The target was cell division protein ZapA from Eubacteriales.

Target sequence: MNQKNDIQVTINGKQYVLAGYESDEYLQRVAAYINHKYVEFKSQEGYNVLDADMRNVLMQINITDDYFKAQQRVNELSDVITQKDRELFELRHEIIGYKTQVEELQNQTDVLKDKSLEEQKKIIKLEAELESGKPKRK

Starting binder sequence: SKKEQLMVALPFLRNILERRSGEDDSEEQQRIEARVNRLIREVESVDDDDDDEISRLLRAVRELAAELVKLIEEEIEEAERN

Predicted starting complex, target first:
Amino acid sequence: MNQKNDIQVTINGKQYVLAGYESDEYLQRVAAYINHKYVEFKSQEGYNVLDADMRNVLMQINITDDYFKAQQRVNELSDVITQKDRELFELRHEIIGYKTQVEELQNQTDVLKDKSLEEQKKIIKLEAELESGKPKRK
Amino acid sequence: SKKEQLMVALPFLRNILERRSGEDDSEEQQRIEARVNRLIREVESVDDDDDDEISRLLRAVRELAAELVKLIEEEIEEAERN
Repeated sequence: MNQKNDIQVTINGKQYVLAGYESDEYLQRVAAYINHKYVEFKSQEGYNVLDADMRNVLMQINITDDYFKAQQRVNELSDVITQKDRELFELRHEIIGYKTQVEELQNQTDVLKDKSLEEQKKIIKLEAELESGKPKRK
Repeated sequence: SKKEQLMVALPFLRNILERRSGEDDSEEQQRIEARVNRLIREVESVDDDDDDEISRLLRAVRELAAELVKLIEEEIEEAERN
């Protein structure tokens, strides 16, 4: 979206025009978040005693602290993703190793099966030779 | 009144600091916490008629709140670099 949007939002009972390249839905969500914080703040005992400067500073602290906590959670999740990627890489190599081992065992089984068949043929041949070549005497 | 403002604002700041407190609180946060506690004691002892001292305390609270905003902004910048 390259088009600049002007949207009218209500924050703490006052209307503002916000301009930017963000969607109307996004800007309304920002306004809703801010309004939720104001509702919480206003519900606290003593709000009406505070002057405007103090209300602004305390509100600024609350919002800024929320952002910091969200950023910390993002950093934590990023670290978890990195660790999981390492675990996946290691598991993939382990699986390759097991596949190689299974292939080697199957080849060994095939070789032994062929050898067993060859030995069976030799036994049958030797038994036939023994029967036809059996001396009778006496 | 200014004294009433102090009696409301300081518990608000203390509550904010308690919600953000953890195992690895910075030296700056610990200093701000100590100053909040000291200011609470000063407000409790100040004479209701001592307008100059009450005005000084209110300015100190506003300065402390601005310092907390700055601390949080610095923490955000550090977290974004990592």

All structures and binding effects described here were predicted by computation, and none was measured.

## Design 1: A66K

A66K was predicted to stabilize the complex and was carried forward. Binder position 66, in helix 3, only grazed target Val57 as either alanine or lysine, so the contacts did not explain the gain.

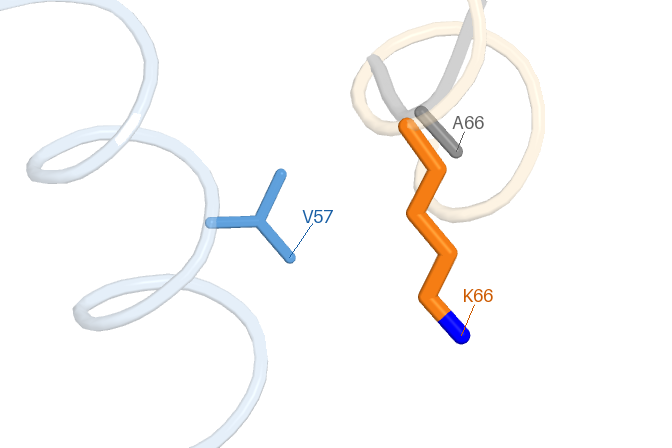
A66K beside target Val57, with the old side chain in gray, the new one in orange and target residues in blue. Each close-up shows one of several predicted models, with close polar atoms joined by dashes; the text follows the consensus of the predictions, so the two can differ.

## Design 2: I76M

I76M came out behind the parent sequence in the prediction. Binder Ile76, in helix 3, had rested against target Tyr67 and Phe68, whereas the methionine variant could not be placed reliably. A flexible, unbranched side chain may have suited this aromatic surface less well.

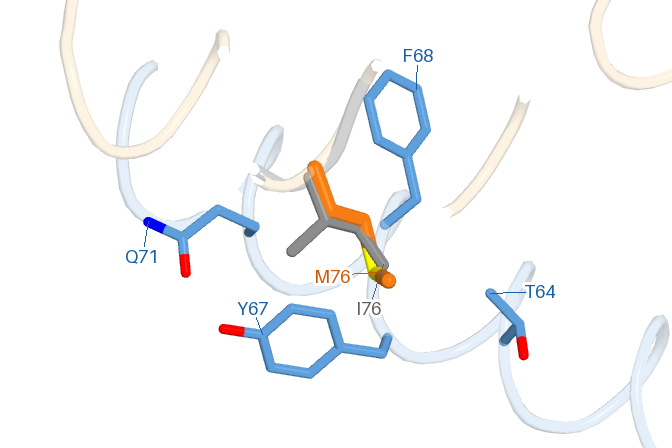
I76M with target Thr64, Tyr67, Phe68 and Gln71.

## Design 3: I76T

I76T left predicted binding essentially unchanged and was not retained. Threonine kept the contacts with target Tyr67 and Phe68, while smaller contacts shifted elsewhere. Like isoleucine, and unlike methionine, it branches at the beta carbon, which suggested that compact shape mattered more here than hydrophobicity.

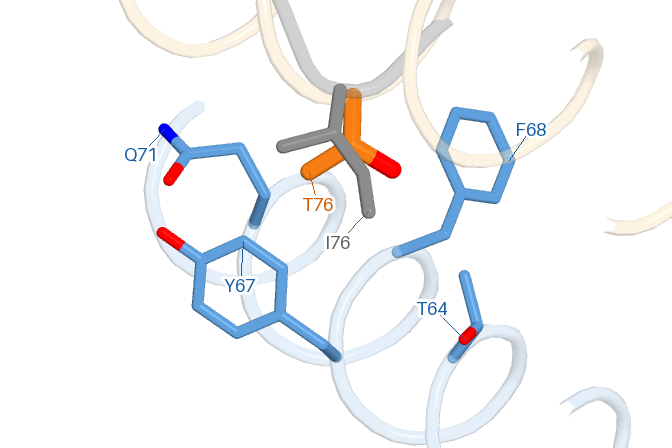
I76T with target Thr64, Tyr67, Phe68 and Gln71.

## Design 4: E73F/E80P

E73F/E80P ranked far lower and yielded no dependable binding pose. In the parent's helix 3, Glu73 had brushed target Thr64 and Glu80 had formed a hydrogen bond with target Tyr67. Proline cannot reproduce that side-chain bond and tends to disrupt helices, but its effect could not be separated from that of the bulky phenylalanine.

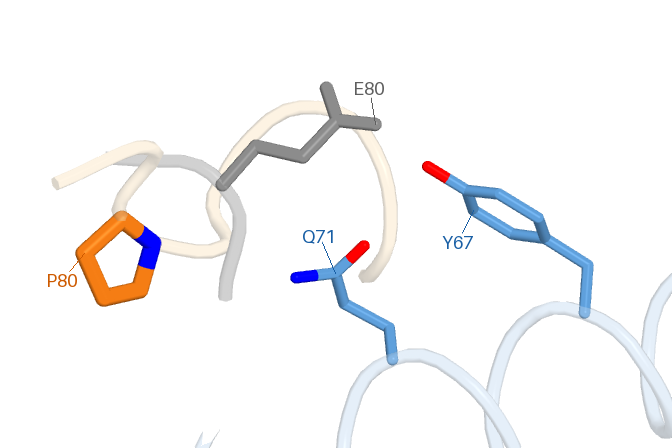
E80P with target Tyr67 and Gln71.

## Design 5: E23V/A79L

With E23V/A79L, predicted binding was stronger, and this design became the parent sequence. Binder Glu23, in a loop, had made no lasting contact, whereas valine lay against target Phe68 and hydrogen-bonded through its backbone to target Gln72. In helix 3, Ala79 had only skimmed target Gln71 and Asn75, while leucine reached Phe68, Gln71 and Gln72. Added nonpolar cover for the Phe68 ring plausibly accounted for the pair's gain.

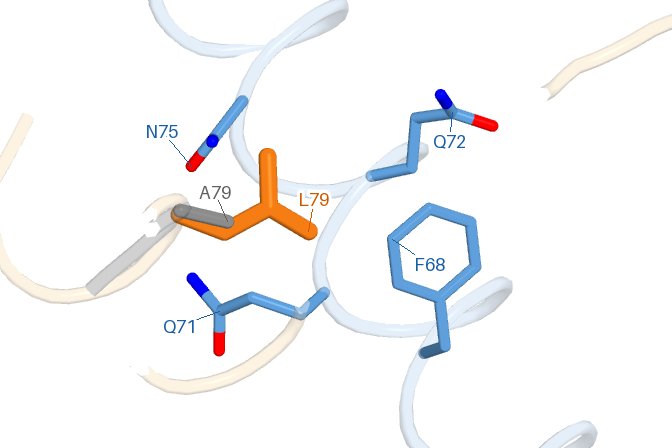
A79L with target Phe68, Gln71, Gln72 and Asn75.

## Design 6: V23T

V23T ranked level with the parent sequence, which was kept. The polar threonine gave up the loop's contacts with target Phe68 and Gln72 at no evident cost. This hinted that binder Leu79 had contributed more to the preceding gain, although A79L was never tested alone.

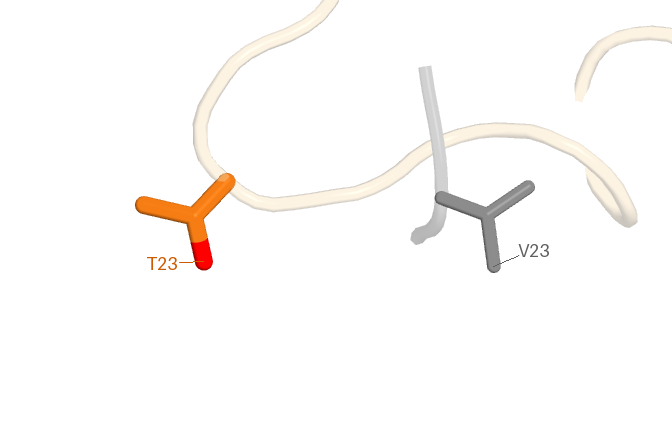
V23T, with the old binder laid onto the new pose and no target residue near enough to draw.

## Design 7: E4R/R62H

E4R/R62H made no appreciable difference to predicted binding and was set aside. In binder helix 1, Arg4 made fuller contact with target Val49 than glutamate had. In helix 3, His62 lost arginine's salt bridge to target Asp51, but stayed against Met54 and added Asp53. Either the salt bridge counted for little or the new contacts compensated.

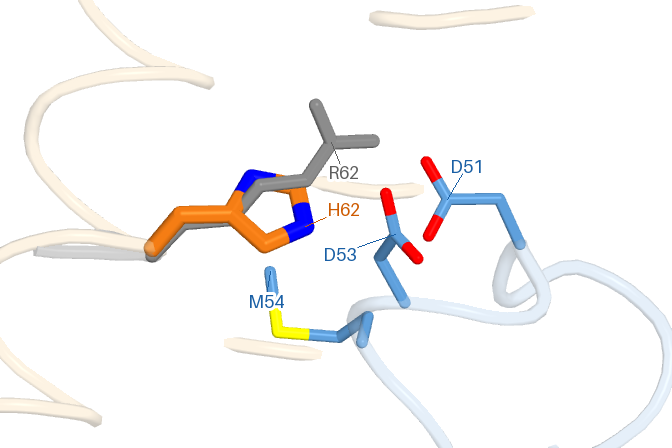
R62H with target Asp51, Asp53 and Met54.

## Design 8: L13Y/R19I/V23I/E80N

L13Y/R19I/V23I/E80N was predicted to weaken binding greatly, and the binder moved to another part of the target. Binder Leu13, in helix 1, had contacted target Leu58, whereas tyrosine hydrogen-bonded to the backbone of target Ile95 and Lys99. Binder Ile23 now met target Lys113, and binder Asn80, having lost the bond to target Tyr67, grazed target Leu112. Binder Ile19 removed a like-charge approach to target Lys69 but found no partner. A larger, polar residue at position 13 may have unsettled the original site, though no mutation was isolated.

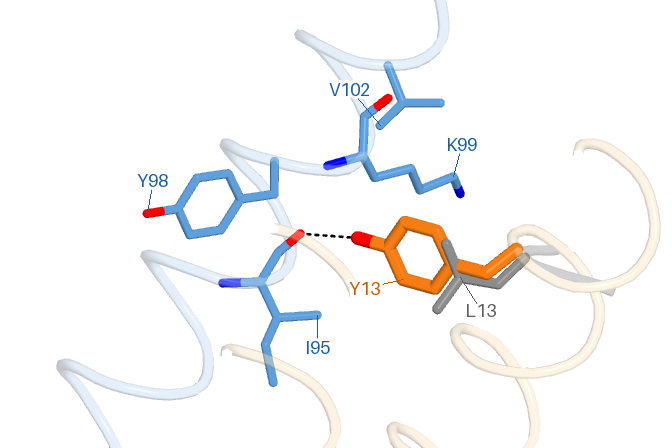
L13Y with target Ile95, Tyr98, Lys99 and Val102, the old binder laid onto the new pose.

## Design 9: A65V

A65V was predicted to destabilize the complex severely. Binder Ala65, in helix 3, had sat against target Val57, and with valine no trustworthy pose emerged. The helices probably approached too closely here to admit a branched side chain.

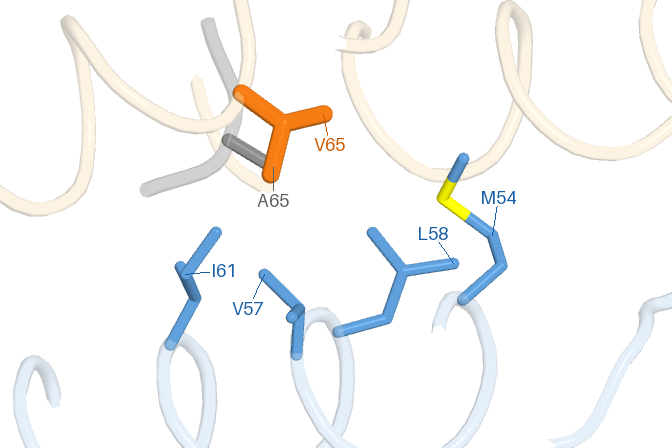
A65V with target Met54, Val57, Leu58 and Ile61.

## Design 10: E73M

Predicted binding was about the same with E73M, which was not adopted. Methionine turned the binder's marginal contact with target Thr64 into a fuller one, but covering this small polar residue apparently offered little.

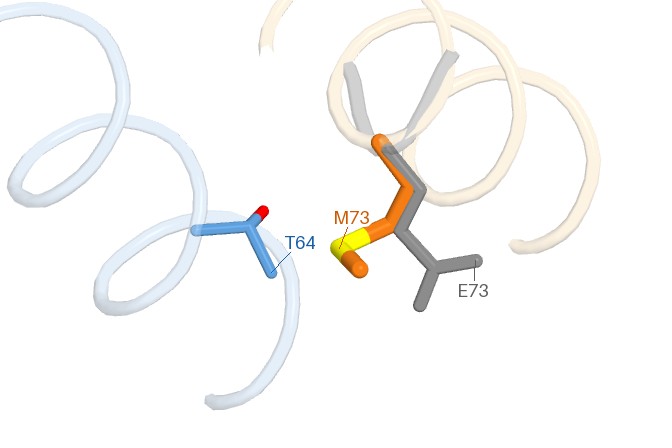
E73M beside target Thr64.

## Design 11: R20H

R20H came out even in the prediction, so arginine stayed. Binder Arg20, in helix 1, had formed a salt bridge with target Asp65. Histidine hydrogen-bonded to the same carboxylate and also touched target Phe68, an exchange that seemed to make up for the lost charge pair.

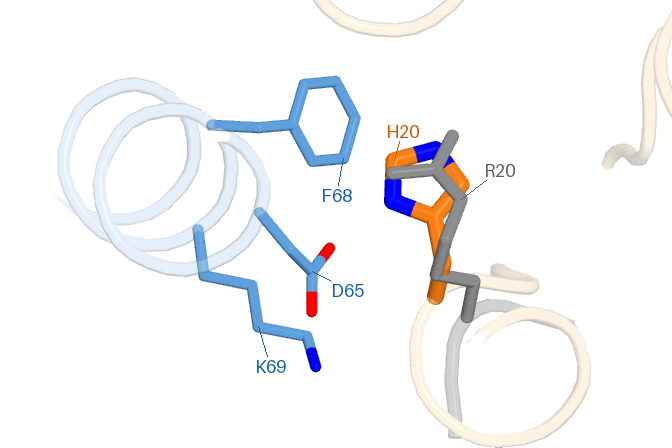
R20H with target Asp65, Phe68 and Lys69.

## Design 12: Q5Y

Q5Y fell far behind in the prediction. Binder Gln5, in helix 1, had lain along target Val49, Leu50 and Asp51, hydrogen-bonding to both the backbone and side chain of Asp51. Tyrosine retained a bond to Asp51 and reached Met54, but lost the backbone bond and the Val49 contact. Binder Ala9 and Val61 also parted from target Met54, and binder Ala65 shifted from target Val57 to Met54. The ring appeared to disturb the surrounding fit in a way the slender amide had not.

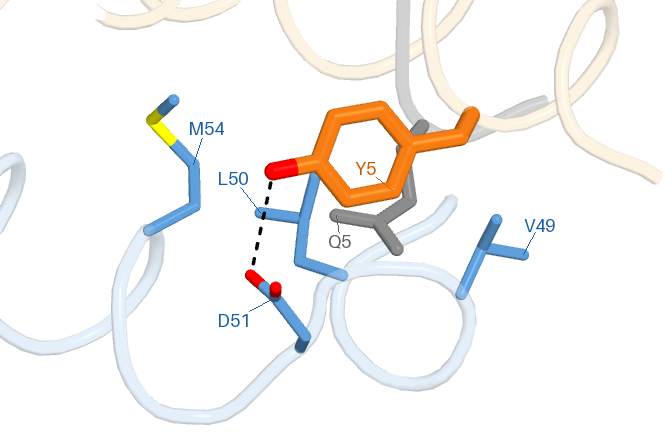
Q5Y with target Val49, Leu50, Asp51 and Met54.

## Design 13: V69L

V69L was predicted to strengthen binding and joined the parent sequence. Binder Val69, in helix 3, had contacted target Gln60 and Ile61, and leucine kept both while extending to Thr64. Its longer reach and greater preference for helices were both plausible contributors.

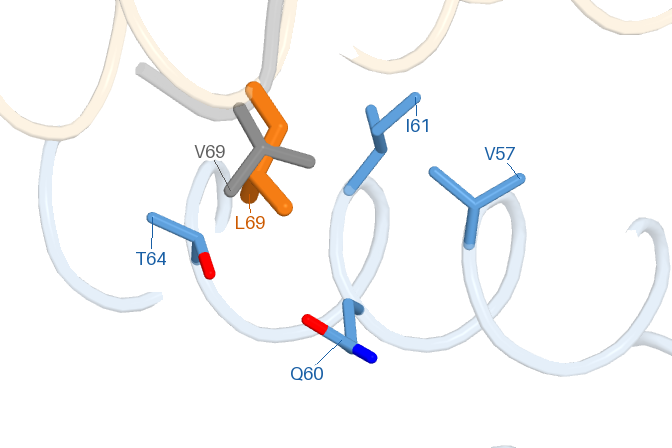
V69L with target Val57, Gln60, Ile61 and Thr64.

## Design 14: R20W/L58A/A65R/L69A

R20W/L58A/A65R/L69A ranked much lower, with no reliable placement of the binder. The mutations removed the salt bridge to target Asp65, trimmed a leucine that had grazed target Met54, put a long charged residue opposite target Val57, and shortened the side chain covering target Gln60, Ile61 and Thr64. Crowding at binder position 65 was a likely factor, given design 9, but the effects were inseparable.

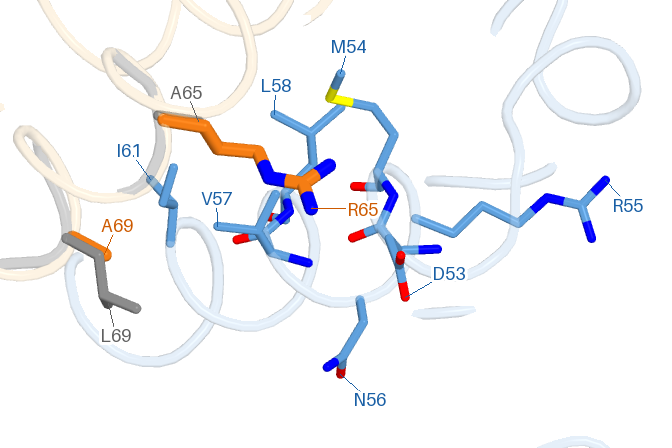
L69A and A65R with target Asp53, Met54, Val57, Leu58, Ile61 and neighbours, the variant laid onto the earlier design's pose.

## Design 15: L6A/E63Q

L6A/E63Q had little effect on predicted binding and was not carried forward. Neither binder position, in helices 1 and 3 respectively, engaged the target consistently before or after. The contact between binder Ala65 and target Val57 lapsed without an evident penalty.

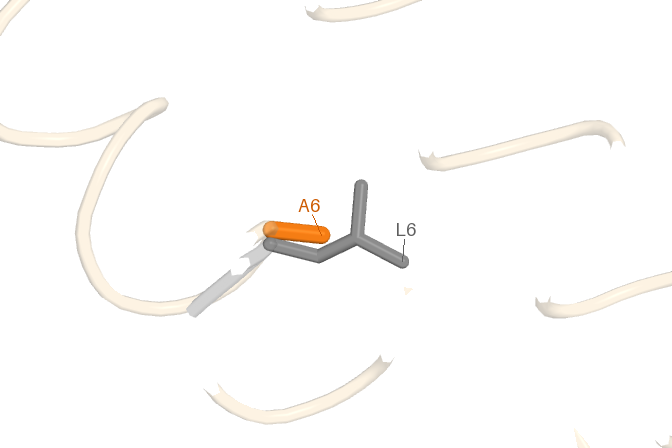
L6A, with no target residue near enough to draw.

## Design 16: R62F

R62F ranked alongside the parent sequence and did not replace it. Phenylalanine gave up the salt bridge to target Asp51 and spread across target Asp53, Met54 and Val57. As with histidine, broader contact by a ring seemed to offset the lost charge interaction.

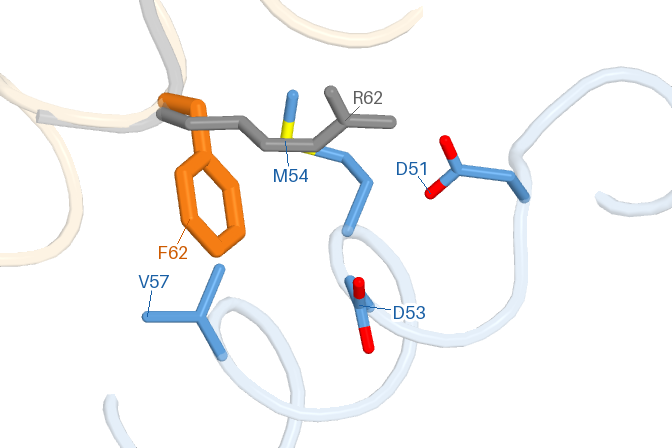
R62F with target Asp51, Asp53, Met54 and Val57.

## Design 17: F12M/D24A/Q29E/R62F

F12M/D24A/Q29E/R62F came out ahead in the prediction and became the parent sequence. In binder helix 1, Met12 kept phenylalanine's contacts with target Phe41 and Gln44 but exchanged Leu58 for Leu50. In the binder loop, Ala24 settled against target Phe68, where aspartate had made no lasting contact. Binder Glu29, in helix 2, remained off the interface, and binder Phe62 behaved as in design 16.

Binder Val23 also regained its intermittent backbone bond to target Gln72, and binder Arg19 no longer approached the like charge of target Lys69. Because R62F alone had been neutral, the gain presumably required at least one other mutation, perhaps the removal of a charge near Phe68.

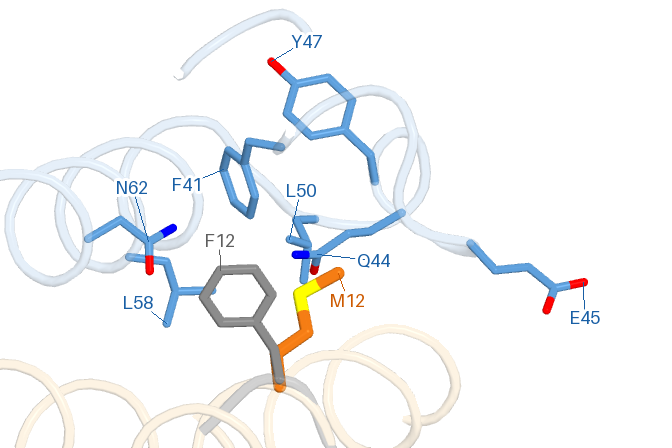
F12M with target Phe41, Gln44, Leu50, Leu58 and neighbouring residues.

## Design 18: E73Q

E73Q left predicted binding much as it was and was not retained. Glutamine, like glutamate, only brushed target Thr64. Together with E73M, this suggested that charge mattered little at binder position 73.

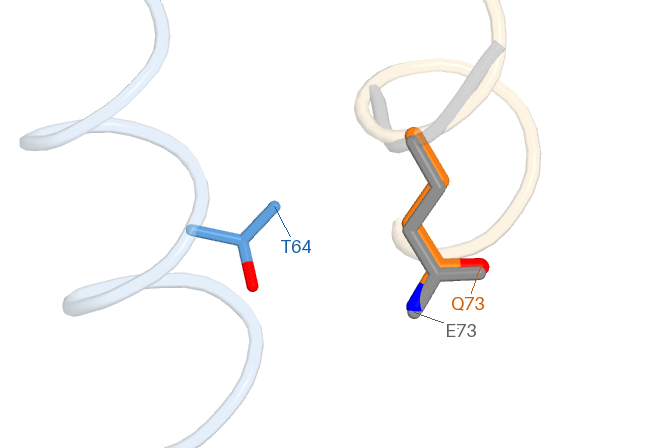
E73Q beside target Thr64.

## The resulting binder and the target's preferences

Design 17 was the best overall, ranking far higher than the starting binder and having a confidently predicted interface. It carried F12M/E23V/D24A/Q29E/R62F/A66K/V69L/A79L.

Final binder sequence: SKKEQLMVALPMLRNILERRSGVADSEEEQRIEARVNRLIREVESVDDDDDDEISRLLRAVFELAKELLKLIEEEIEELERN

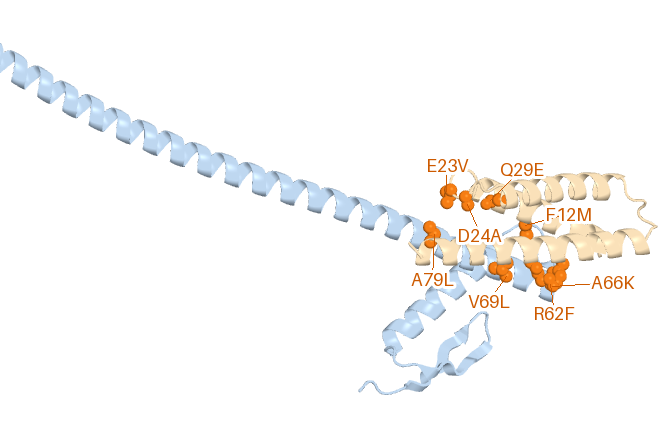
The final complex, with the target in pale blue, the binder in pale orange and side chains that differ from the start as orange spheres.

The predictions favored a largely nonpolar face on binder helices 1 and 3. Binder Val8, Ala9, Met12, Leu13, Ile16 and Leu68 covered the target surface formed by Phe41, Leu50, Met54, Leu58 and Ile61. Binder position 65 needed to stay small opposite target Val57, whereas position 69 benefited from leucine. Around target Tyr67 and Phe68, the favored binder residues were a compact, branched side chain at 76 and, in combination with other mutations, leucine at 79 and small nonpolar residues at 23 and 24.

Among polar contacts, the predictions favored keeping binder Gln5 on the backbone of target Asp51, a hydrogen-bond donor at binder position 20 for target Asp65 and, less certainly, binder Glu80 against target Tyr67. Binder positions 62 and 73 tolerated varied chemistry. The substitutions to avoid were tyrosine at 5, valine or probably anything larger at 65, and methionine at 76, while tyrosine at 13 and proline at 80 remained suspect on the evidence of combined mutations alone.